Antibody mutants against an Amphi-Trp domain-containing protein

A lysine at the end of a helix, just before a strand that begins with a glutamate, is the landmark of this site on an Amphi-Trp domain-containing protein from Rhodobacterales. The binder is an antibody Fv. Every structure and effect on binding described here comes from calculation, not experiment.

The target sequence: MGNSKTSFRHDSLQDAKTLKSLLSSLSKGFSKGELTLSDDDDELVLETGELMNLRIKAEREDGRCVFSLRVTWADPAEAPHAKGTPRIDV

The starting Fv: VH: QVQLVQSGAEVKKPGASVKVSCKAFGYTFTSHRIHWVRQAPGQGLEWVGWIYPYSGRTNYAQKFQGRVTMTRDTSISTAYMELSRLRSDDTAVYYCARDIIHIFLQTYEVYWGQGTMVTVSS VL: DIQMTQSPSSVSASVGDRVTIACRASQSIGKDLNWYQQRPGKAPQLLIYAASKLASGVPSRFSGSGSGTDFTLTINSLQPEDFATYYCQQDYSPPWTFGGGTKLEIK

Structure prediction before any mutation:
Amino acid sequence: MGNSKTSFRHDSLQDAKTLKSLLSSLSKGFSKGELTLSDDDDELVLETGELMNLRIKAEREDGRCVFSLRVTWADPAEAPHAKGTPRIDV
Amino acid sequence: QVQLVQSGAEVKKPGASVKVSCKAFGYTFTSHRIHWVRQAPGQGLEWVGWIYPYSGRTNYAQKFQGRVTMTRDTSISTAYMELSRLRSDDTAVYYCARDIIHIFLQTYEVYWGQGTMVTVSS
Amino acid sequence: DIQMTQSPSSVSASVGDRVTIACRASQSIGKDLNWYQQRPGKAPQLLIYAASKLASGVPSRFSGSGSGTDFTLTINSLQPEDFATYYCQQDYSPPWTFGGGTKLEIK
């Protein structure tokens, strides 16, 4: 296990106040164009793309609710600086 | 210890170019953006642009488009800012800086280099 | 570009005083406002981010407030080491822009 990873996982119990705080931090990361996901042992840094695909799903079944949010984008490191394609940087 | 160490002071004539370096220590260089900010003597702070060392993507303030080039050499953990066609009002201290938002720790940090004085005079 | 207007440009105060510095953005920036302290001959250091959150190691006598276009930095019980220039800075959208600075001088 090294200091550079291709995946990161976080599991926790949150109340409404602490969940709000975490989502605010995530919102700031998207605004700046960089998500740094770290704990005591691991760190994953994702540079966000110019455009990102958002998918939201919500379900209620048998007394259980699930809310999921999925954001995907092409990794800017895998794309060359575009010839003739404009980039919007944050 | 995170540290950004910049190259030494430069004296240039108008019309020349300057290339300032910023070597990173104590973190994974490719993971975080490097900003360049300048400060003319007795003046405030002015953002020049950033480079993301992972992808090589850059963003320059409009004022510097066409005169600034930001690059990096990941093998030696070093970012560079080159400013061409220098004039006297480019005289300033040039800083590199690294910012980071820790999503789960919910902290924000900014680390600055010590600054590089660039003097442009005839 | 988002212009940041900072006032006053300088202030003289005594140790123990409360000092307030204002910053106004030319458009709404939400809470994407940082405050920096710069001592003579040194690089800037982050004091406040997200308008009101203290950076690591910053004394609690510093506080920030505001959202939208109007922001305030407050120093309670001014100490001799607070003699410096203070800058606000927006990080809502590139380019980063800074206020003109407030030089705090100790009487």
């Amino acid at each position: 296990m090294g200091n550079s990873k291709t995946s990161f996982r976080h599991d926790s119990l949150q109340d409404a106040k602490t969940l709000k705080s975490l989502l605010s931090s995530l919102s700031k990361g998207f605004s700046k164009g960089e998500l740094t996901l770290s704990d005591d042992d691991d760190e994953l840094v994702l540079e966000t793309g110019e455009l990102m695909n958002l998918r939201i799903k919500a379900e209620r079944e048998d007394g259980r609710c699930v809310f999921s949010l999925r954001v995907t984008w092409a990794d800017p490191a895998e794309a060359p600086h575009a010839k003739g394609t404009p980039r919007i940087d944050v | 210890q995170v540290q950004l160490v910049q190259s030494g002071a430069e004296v240039k004539k108008p019309g020349a170019s300057v290339k300032v370096s910023c070597k990173a220590f104590g973190y994974t260089f490719t993971s975080h953006r490097i900003h360049w900010v300048r400060q003319a003597p007795g003046q405030g702070l002015e953002w020049v642009g950033w480079i993301y060392p992972y992808s090589g993507r850059t963003n320059y303030a409009q004022k510097f488009q066409g005169r600034v080039t930001m690059t990096r050499d990941t093998s030696i953990s070093t970012a560079y800012m080159e400013l061409s066609r220098l004039r006297s009002d480019d005289t300033a201290v040039y800083y590199c800086a690294r910012d980071i938002i820790h999503i789960f720790l919910q902290t924000y940090e900014v680390y600055w280099g010590q600054g590089t004085m660039v003097t442009v005079s005839s | 570009d988002i212009q940041m207007t900072q006032s006053p440009s300088s202030v003289s105060a005594s140790v123990g005083d409360r000092v307030t510095i204002a910053c106004r953005a030319s458009q709404s920036i939400g809470k994407d406002l940082n405050w920096y302290q710069q001592r003579p001959g040194k690089a800037p250091q982050l004091l406040i981010y997200a308008a009101s959150k203290l950076a690591s190691g910053v004394p609690s006598r510093f506080s920030g407030s505001g959202s939208g276009t109007d922001f305030t930095l407050t120093i309670n019980s001014l100490q001799p080491e607070d003699f410096a220039t203070y800058y606000c800075q927006q990080d809502y959208s590139p380019p980063w822009t800074f206020g003109g600075g407030t030089k705090l001088e100790i009487k």

Numbering is sequential along each chain. Antibody residues are marked heavy or light, and unmarked residues are the target's. The landmark lysine, Lys32, initially pairs with heavy Asp99 and light Asp91. Each mutant is compared with the reference, the best design so far, and its mutations carry forward only if it becomes the reference.

The first mutant combines heavy p.Ser55Glu and heavy p.Ile103Leu. The CDR-H2 serine hydrogen-bonds to Glu47, while the CDR-H3 isoleucine lies against Leu26 and Leu37 and bonds through its backbone to Ser25 and Thr36. The pair is predicted to diminish binding. No reliable pose emerges, so repulsion from Glu47 and a poorer hydrophobic fit are only possibilities.

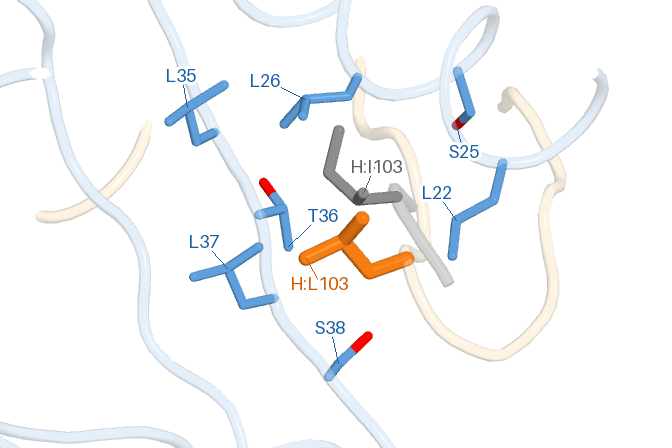
Heavy p.Ile103Leu overlaid on the reference pose near Ser25, Leu26, Thr36 and Leu37, with the old side chain gray, the new orange and target residues blue. Only one of the repeated predictions is pictured each time, with dashes for its possible hydrogen bonds; the discussion ignores those that don't recur across predictions.

Heavy p.Arg33Ala removes a CDR-H1 arginine that bonds to the backbone of Lys32 and lies close to its positive charge. The predicted effect is strongly positive, and this becomes the reference. The alanine's backbone bonds to Glu34, while heavy Trp50 and the backbone of heavy Asp99 gain contact with Lys32. A bulky, like-charged guanidinium group was probably an awkward neighbor for that lysine.

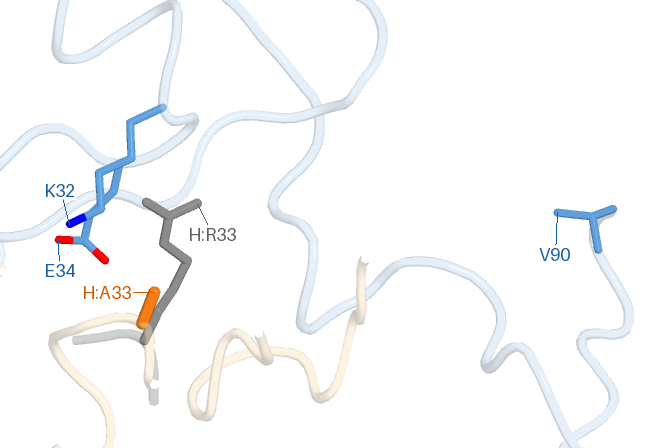
Heavy p.Arg33Ala beside Lys32 and Glu34.

Heavy p.Tyr52Glu and heavy p.Gln106Tyr replace a CDR-H2 tyrosine touching Glu47 and the Lys32 backbone, and a CDR-H3 glutamine bonded to Ser21. This mutant scores far below the reference. It cannot be placed with confidence; an acid facing Glu47 or a large ring against the helix could be responsible.

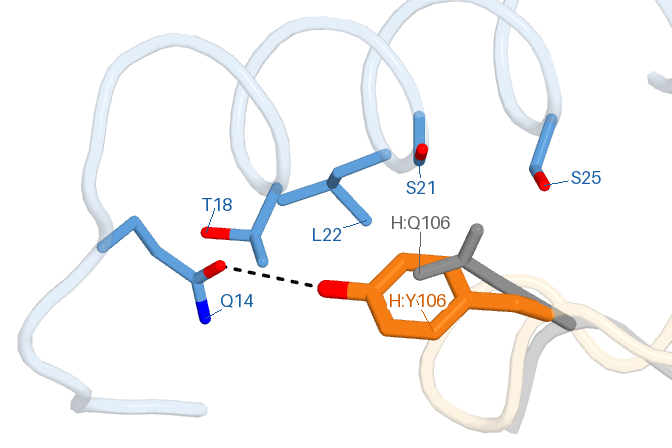
Heavy p.Gln106Tyr with Thr18, Ser21, Leu22 and Ser25.

In CDR-H3, heavy p.Ile100Val trims a residue resting on Thr36, and heavy p.Phe104Ile replaces a ring contacting Phe8, His10, Leu22 and Leu37. Together they are predicted to boost binding greatly, and both enter the reference. The new residues keep those partners except Leu22, and heavy Leu105 now reaches Ser38. Smaller branched side chains may let the loop settle better, though neither mutation can be credited alone.

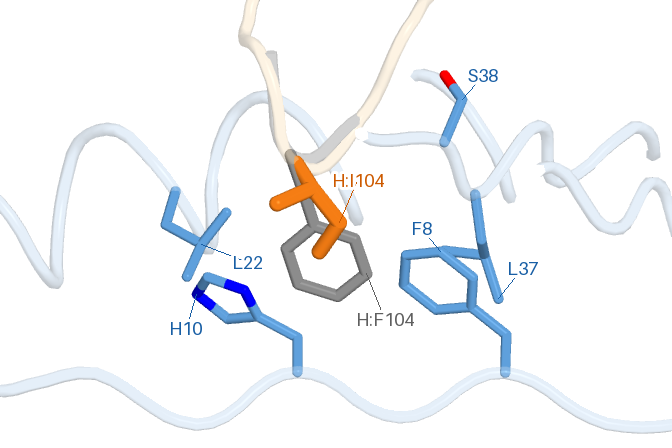
Heavy p.Phe104Ile among Phe8, His10, Leu22 and Leu37.

Heavy p.Ala33Lys puts a positive charge where alanine offers only a backbone bond to Glu34. Predicted binding is essentially unchanged, and alanine stays. The lysine forms a salt bridge with Glu34, perhaps offset by heavy Trp50 and heavy Tyr52 losing contact with Lys32. Charge alone therefore seems not to explain arginine's cost here.

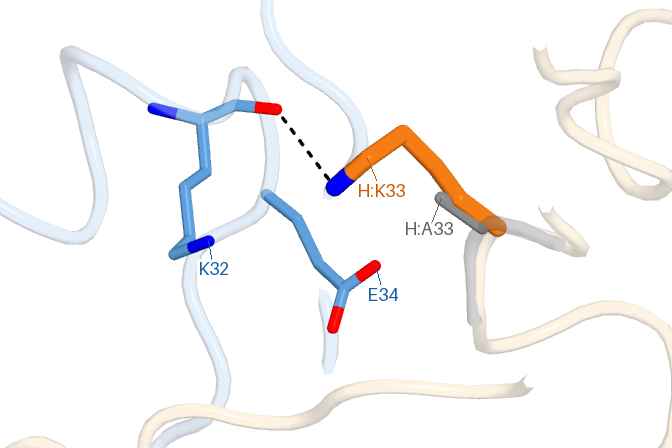
Heavy p.Ala33Lys next to Lys32 and Glu34.

Heavy p.Ile103Arg comes with light p.Asp91Arg. The isoleucine nestles among Leu26, Leu35 and Leu37, and the CDR-L3 aspartate pairs with Lys28. The calculation strongly disfavors this mutant. Its pose is uncertain, but burying a charge among leucines and facing a lysine with arginine would both be expected to hurt.

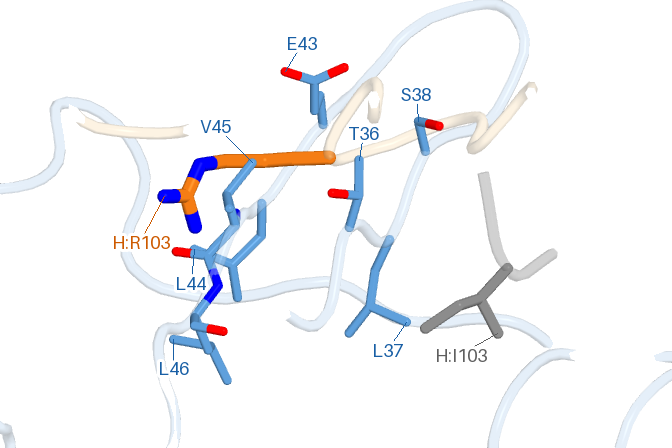
Heavy p.Ile103Arg overlaid on the reference pose, with Thr36, Leu37, Ser38 and Glu43.

Heavy p.Ala33Gln and heavy p.Ile101Leu change the alanine bonded to Glu34 and a CDR-H3 isoleucine lying against Lys28 and Lys32. The combination is predicted to be helpful and becomes the reference. Glutamine keeps the backbone bond and hydrogen-bonds to both the backbone and side chain of Lys32, while leucine stays on Lys28. A neutral amide plausibly engages Lys32 without repelling it, although the leucine may also contribute.

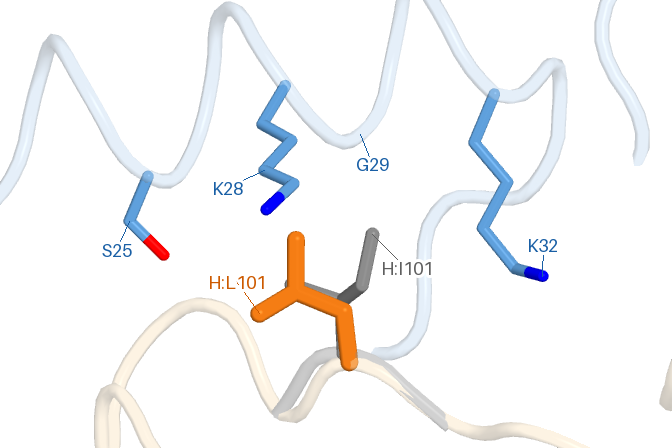
Heavy p.Ile101Leu with Ser25, Lys28, Gly29 and Lys32.

Heavy p.Gln33Gly removes that amide from Lys32, and heavy p.His102Asp replaces a CDR-H3 histidine bonded to Ser38. The predicted effect is strongly negative. Aspartate still bonds to Ser38, but glycine cannot reach Lys32, and heavy Ile103 loses its backbone bond to Ser25. The missing amide, a looser backbone and added charge near an acidic strand could all matter.

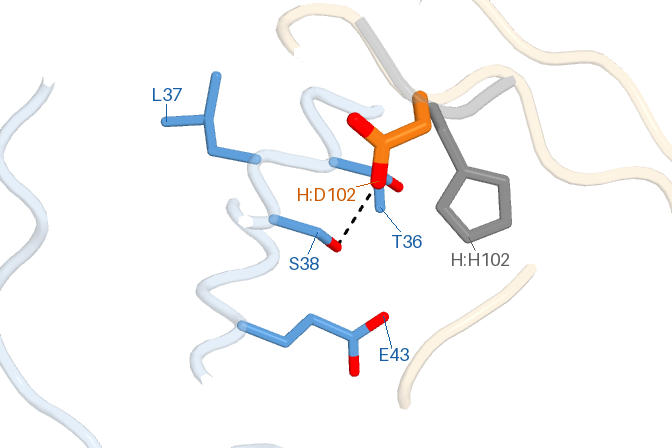
Heavy p.His102Asp near Thr36, Ser38 and Glu43.

Heavy p.Gln106Ser shortens the glutamine that bonds to Ser21 and leans on Ser25. It scores below the reference. Serine only grazes Ser25, apparently too short to span the gap to the helix.

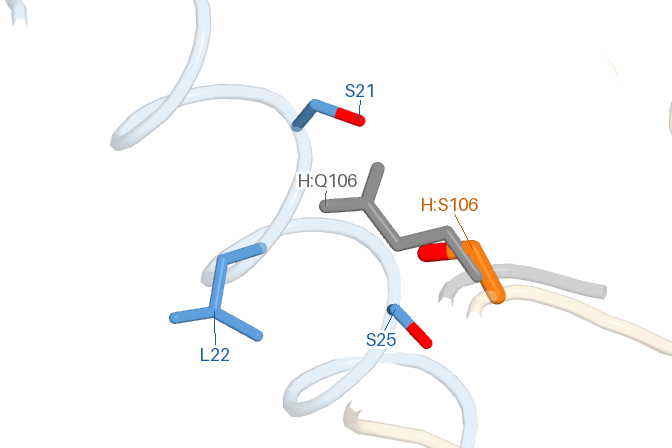
Heavy p.Gln106Ser opposite Ser21, Leu22 and Ser25.

Heavy p.Gln33Ala and heavy p.His102Asn again alter the partners of Lys32 and Ser38. The pair is predicted to be harmful. Alanine retains just its backbone bond to Glu34, and asparagine touches Ser38 without bonding to it. Lost hydrogen bonds at either position could account for this.

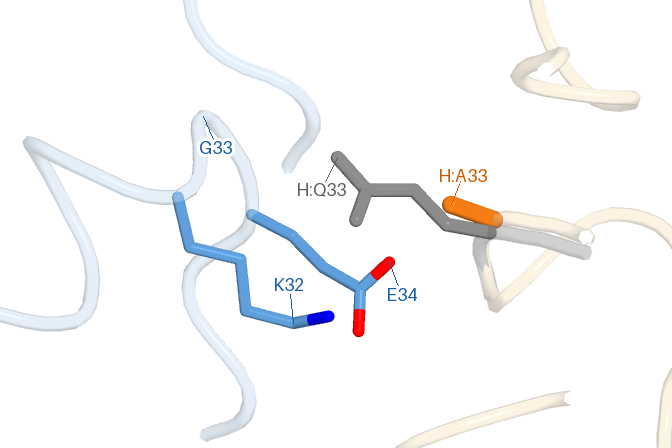
Heavy p.Gln33Ala beside Lys32, Gly33 and Glu34.

Heavy p.Ser55Arg enlarges a serine that touches Pro76 and holds Glu47 through both backbone and hydroxyl. It is disfavored by the calculation. Arginine rests on Ala77 without pairing with Glu47, and heavy Tyr54 loses Glu47 and Asp75. A compact hydrogen-bonding residue seems to suit this spot better than a long, complementary charge.

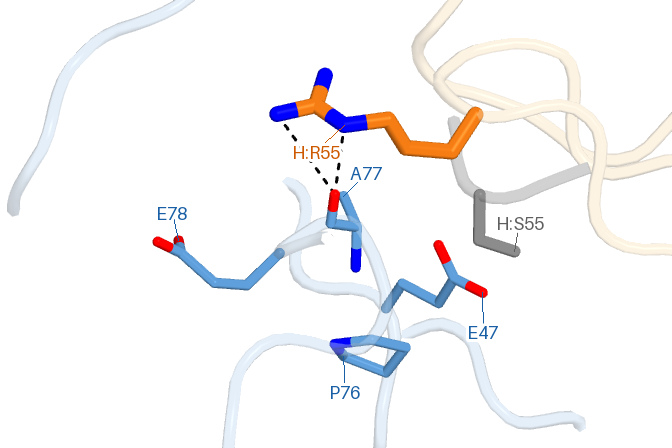
Heavy p.Ser55Arg with Glu47, Pro76 and Ala77.

Heavy p.Leu101Phe and heavy p.Gln106Asp change the leucine on Lys28 and the glutamine spanning Ser21 and Ser25. Together they are predicted to diminish binding. Phenylalanine covers Ser25 and Lys28, and aspartate bonds to Ser25, but the Ser21 contact goes, as does the bond between heavy Ile103 and Ser25. The loop may sit less well along the helix.

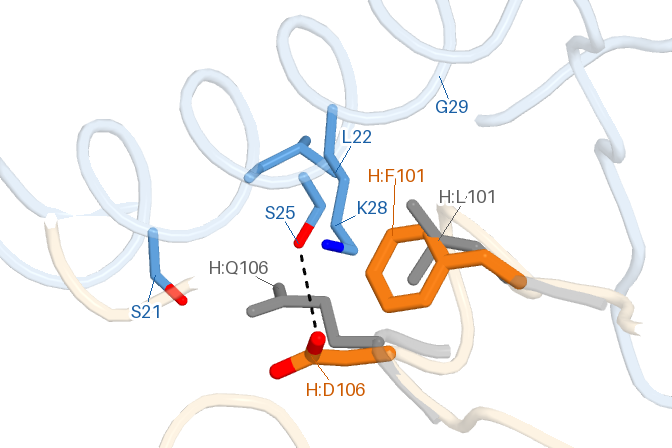
Heavy p.Leu101Phe and heavy p.Gln106Asp along Ser21, Ser25 and Lys28.

Heavy p.Arg57Lys exchanges a CDR-H2 arginine that pairs with Glu47 and bonds to the Thr48 backbone. The predicted effect is neutral, so arginine remains. Lysine forms a salt bridge with Glu50 instead, apparently an even trade on this acidic surface.

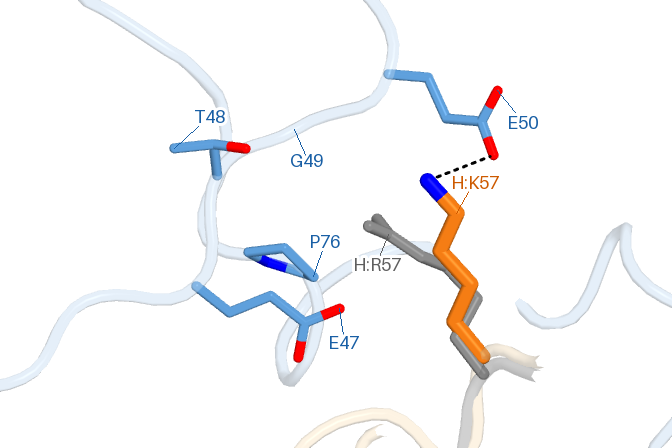
Heavy p.Arg57Lys near Glu47, Thr48 and Glu50.

Heavy p.Tyr54Asn removes a ring contacting Glu47, Asp75 and Ala77, while light p.Pro94Tyr replaces a CDR-L3 proline with no consistent target contact. The mutant scores level with the reference. Asparagine bonds to Glu47 and the new tyrosine meets Lys32, which may compensate for the lost packing.

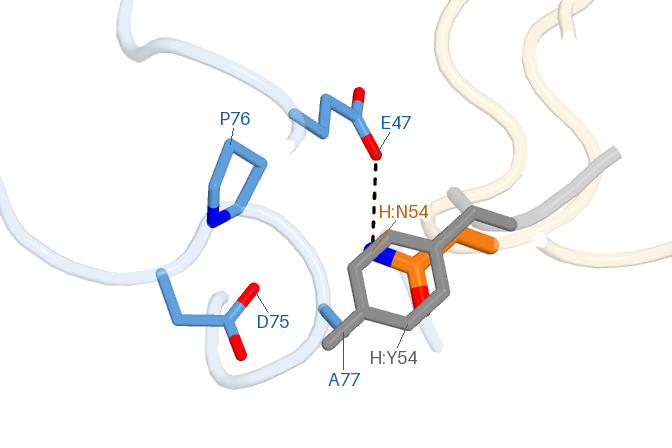
Heavy p.Tyr54Asn with Glu47, Asp75 and Ala77.

Heavy p.His102Tyr and light p.Asp32Trp replace the histidine bonded to Ser38 and a CDR-L1 aspartate paired with Lys28. They are predicted to be harmless, though no improvement. Tyrosine lies on Thr36, tryptophan lies on Lys28, and the backbone of light Asp91 gains a bond to Lys28. Aromatic packing may substitute for the lost polar interactions.

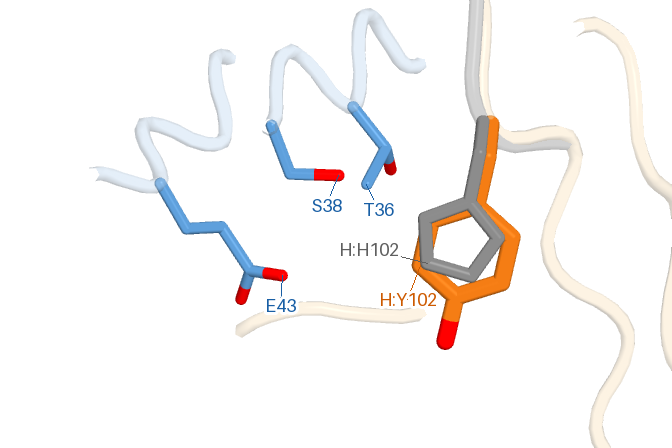
Heavy p.His102Tyr near Thr36, Ser38 and Glu43.

Heavy p.Gln33Asn shortens by one methylene the side chain that grips Lys32. The predicted effect is negative. Asparagine keeps only the backbone bond to Glu34, and heavy Trp50 returns to Lys32. Since the amide is conserved, reach is the likely difference.

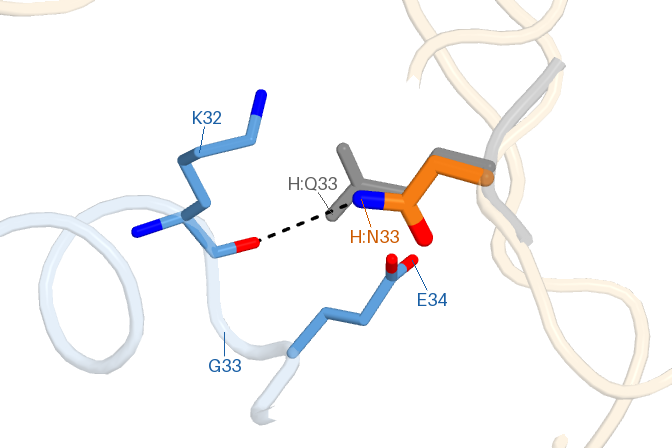
Heavy p.Gln33Asn beside Lys32, Gly33 and Glu34.

Heavy p.Ser31Arg lengthens a CDR-H1 serine resting on Val45. The calculation shows no real preference. Arginine keeps that contact and adds a salt bridge to Glu43; the contacts do not explain why this brings no gain.

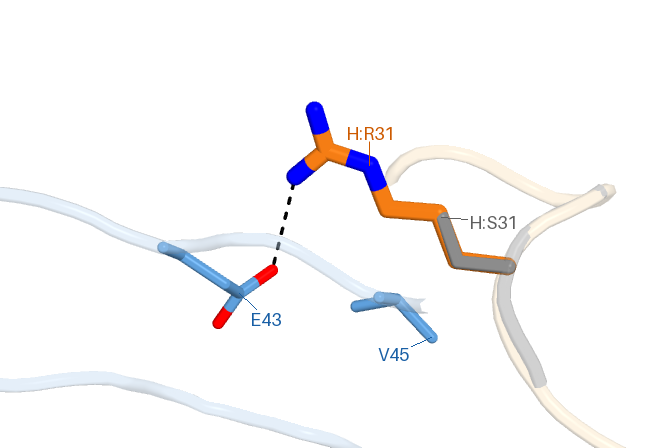
Heavy p.Ser31Arg with Glu43 and Val45.

Light p.Tyr92Asn and light p.Pro94Tyr change a CDR-L3 tyrosine that merely brushes Ser31 and the proline that lacks a steady partner. Predicted binding stays about the same, and the reference stands. The asparagine's backbone bonds to Ser31, while the new tyrosine leans on Lys32 and bonds to its backbone. These bonds may only repay the cost of displacing water.

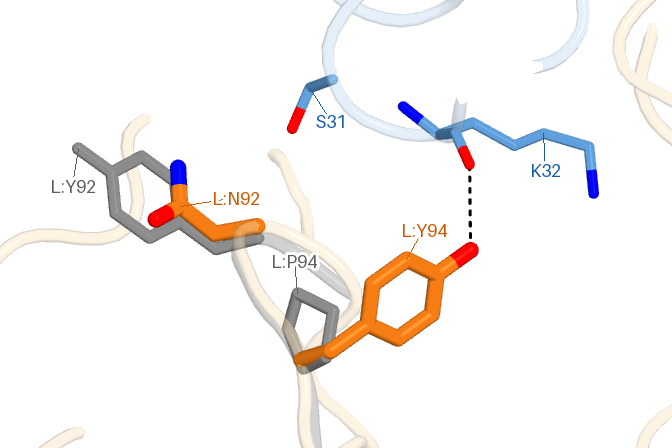
Light p.Pro94Tyr and light p.Tyr92Asn beside Ser31 and Lys32.

The best design overall carries heavy p.Arg33Gln, heavy p.Ile100Val, heavy p.Ile101Leu and heavy p.Phe104Ile. It scores far above the start, and its interface is predicted with confidence.

Its sequence: VH: QVQLVQSGAEVKKPGASVKVSCKAFGYTFTSHQIHWVRQAPGQGLEWVGWIYPYSGRTNYAQKFQGRVTMTRDTSISTAYMELSRLRSDDTAVYYCARDVLHIILQTYEVYWGQGTMVTVSS VL: DIQMTQSPSSVSASVGDRVTIACRASQSIGKDLNWYQQRPGKAPQLLIYAASKLASGVPSRFSGSGSGTDFTLTINSLQPEDFATYYCQQDYSPPWTFGGGTKLEIK

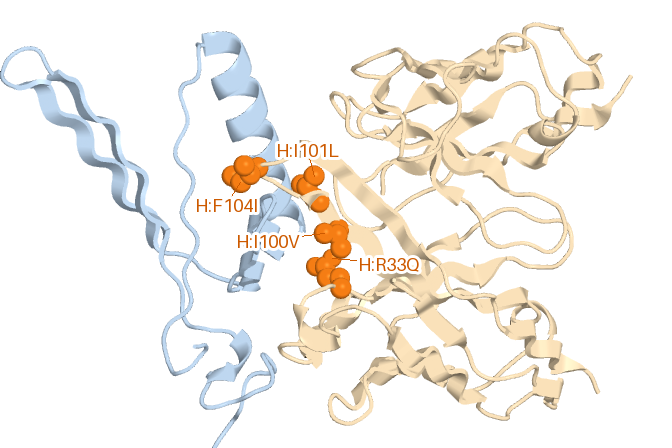
The whole final complex, with the target pale blue, the antibody pale orange and side chains that differ from the start as orange spheres.

The predictions favor a binder that lays moderately sized aliphatic CDR-H3 side chains across the target's helix and strand: heavy Val100 on Thr36, heavy Leu101 on Lys28, heavy Ile103 among the leucines, and heavy Ile104 against Phe8, His10 and Leu37. Around this core they favor neutral hydrogen bonders of suitable length, with heavy Gln33 reaching Lys32, heavy Gln106 reaching Ser21 and the small heavy Ser55 holding Glu47. In the best model, heavy Asp99 pairs with Lys32, and light Asp32 and light Asp91 pair with Lys28. Either arginine or lysine serves at heavy position 57.

The predictions argue against arginine at heavy positions 33 and 55, against shortening either glutamine and, on the evidence of paired mutations only, against charge in the hydrophobic core or like charges facing Lys28 and Glu47. Extra contacts from heavy position 31 or CDR-L3 are tolerated but bring no predicted gain.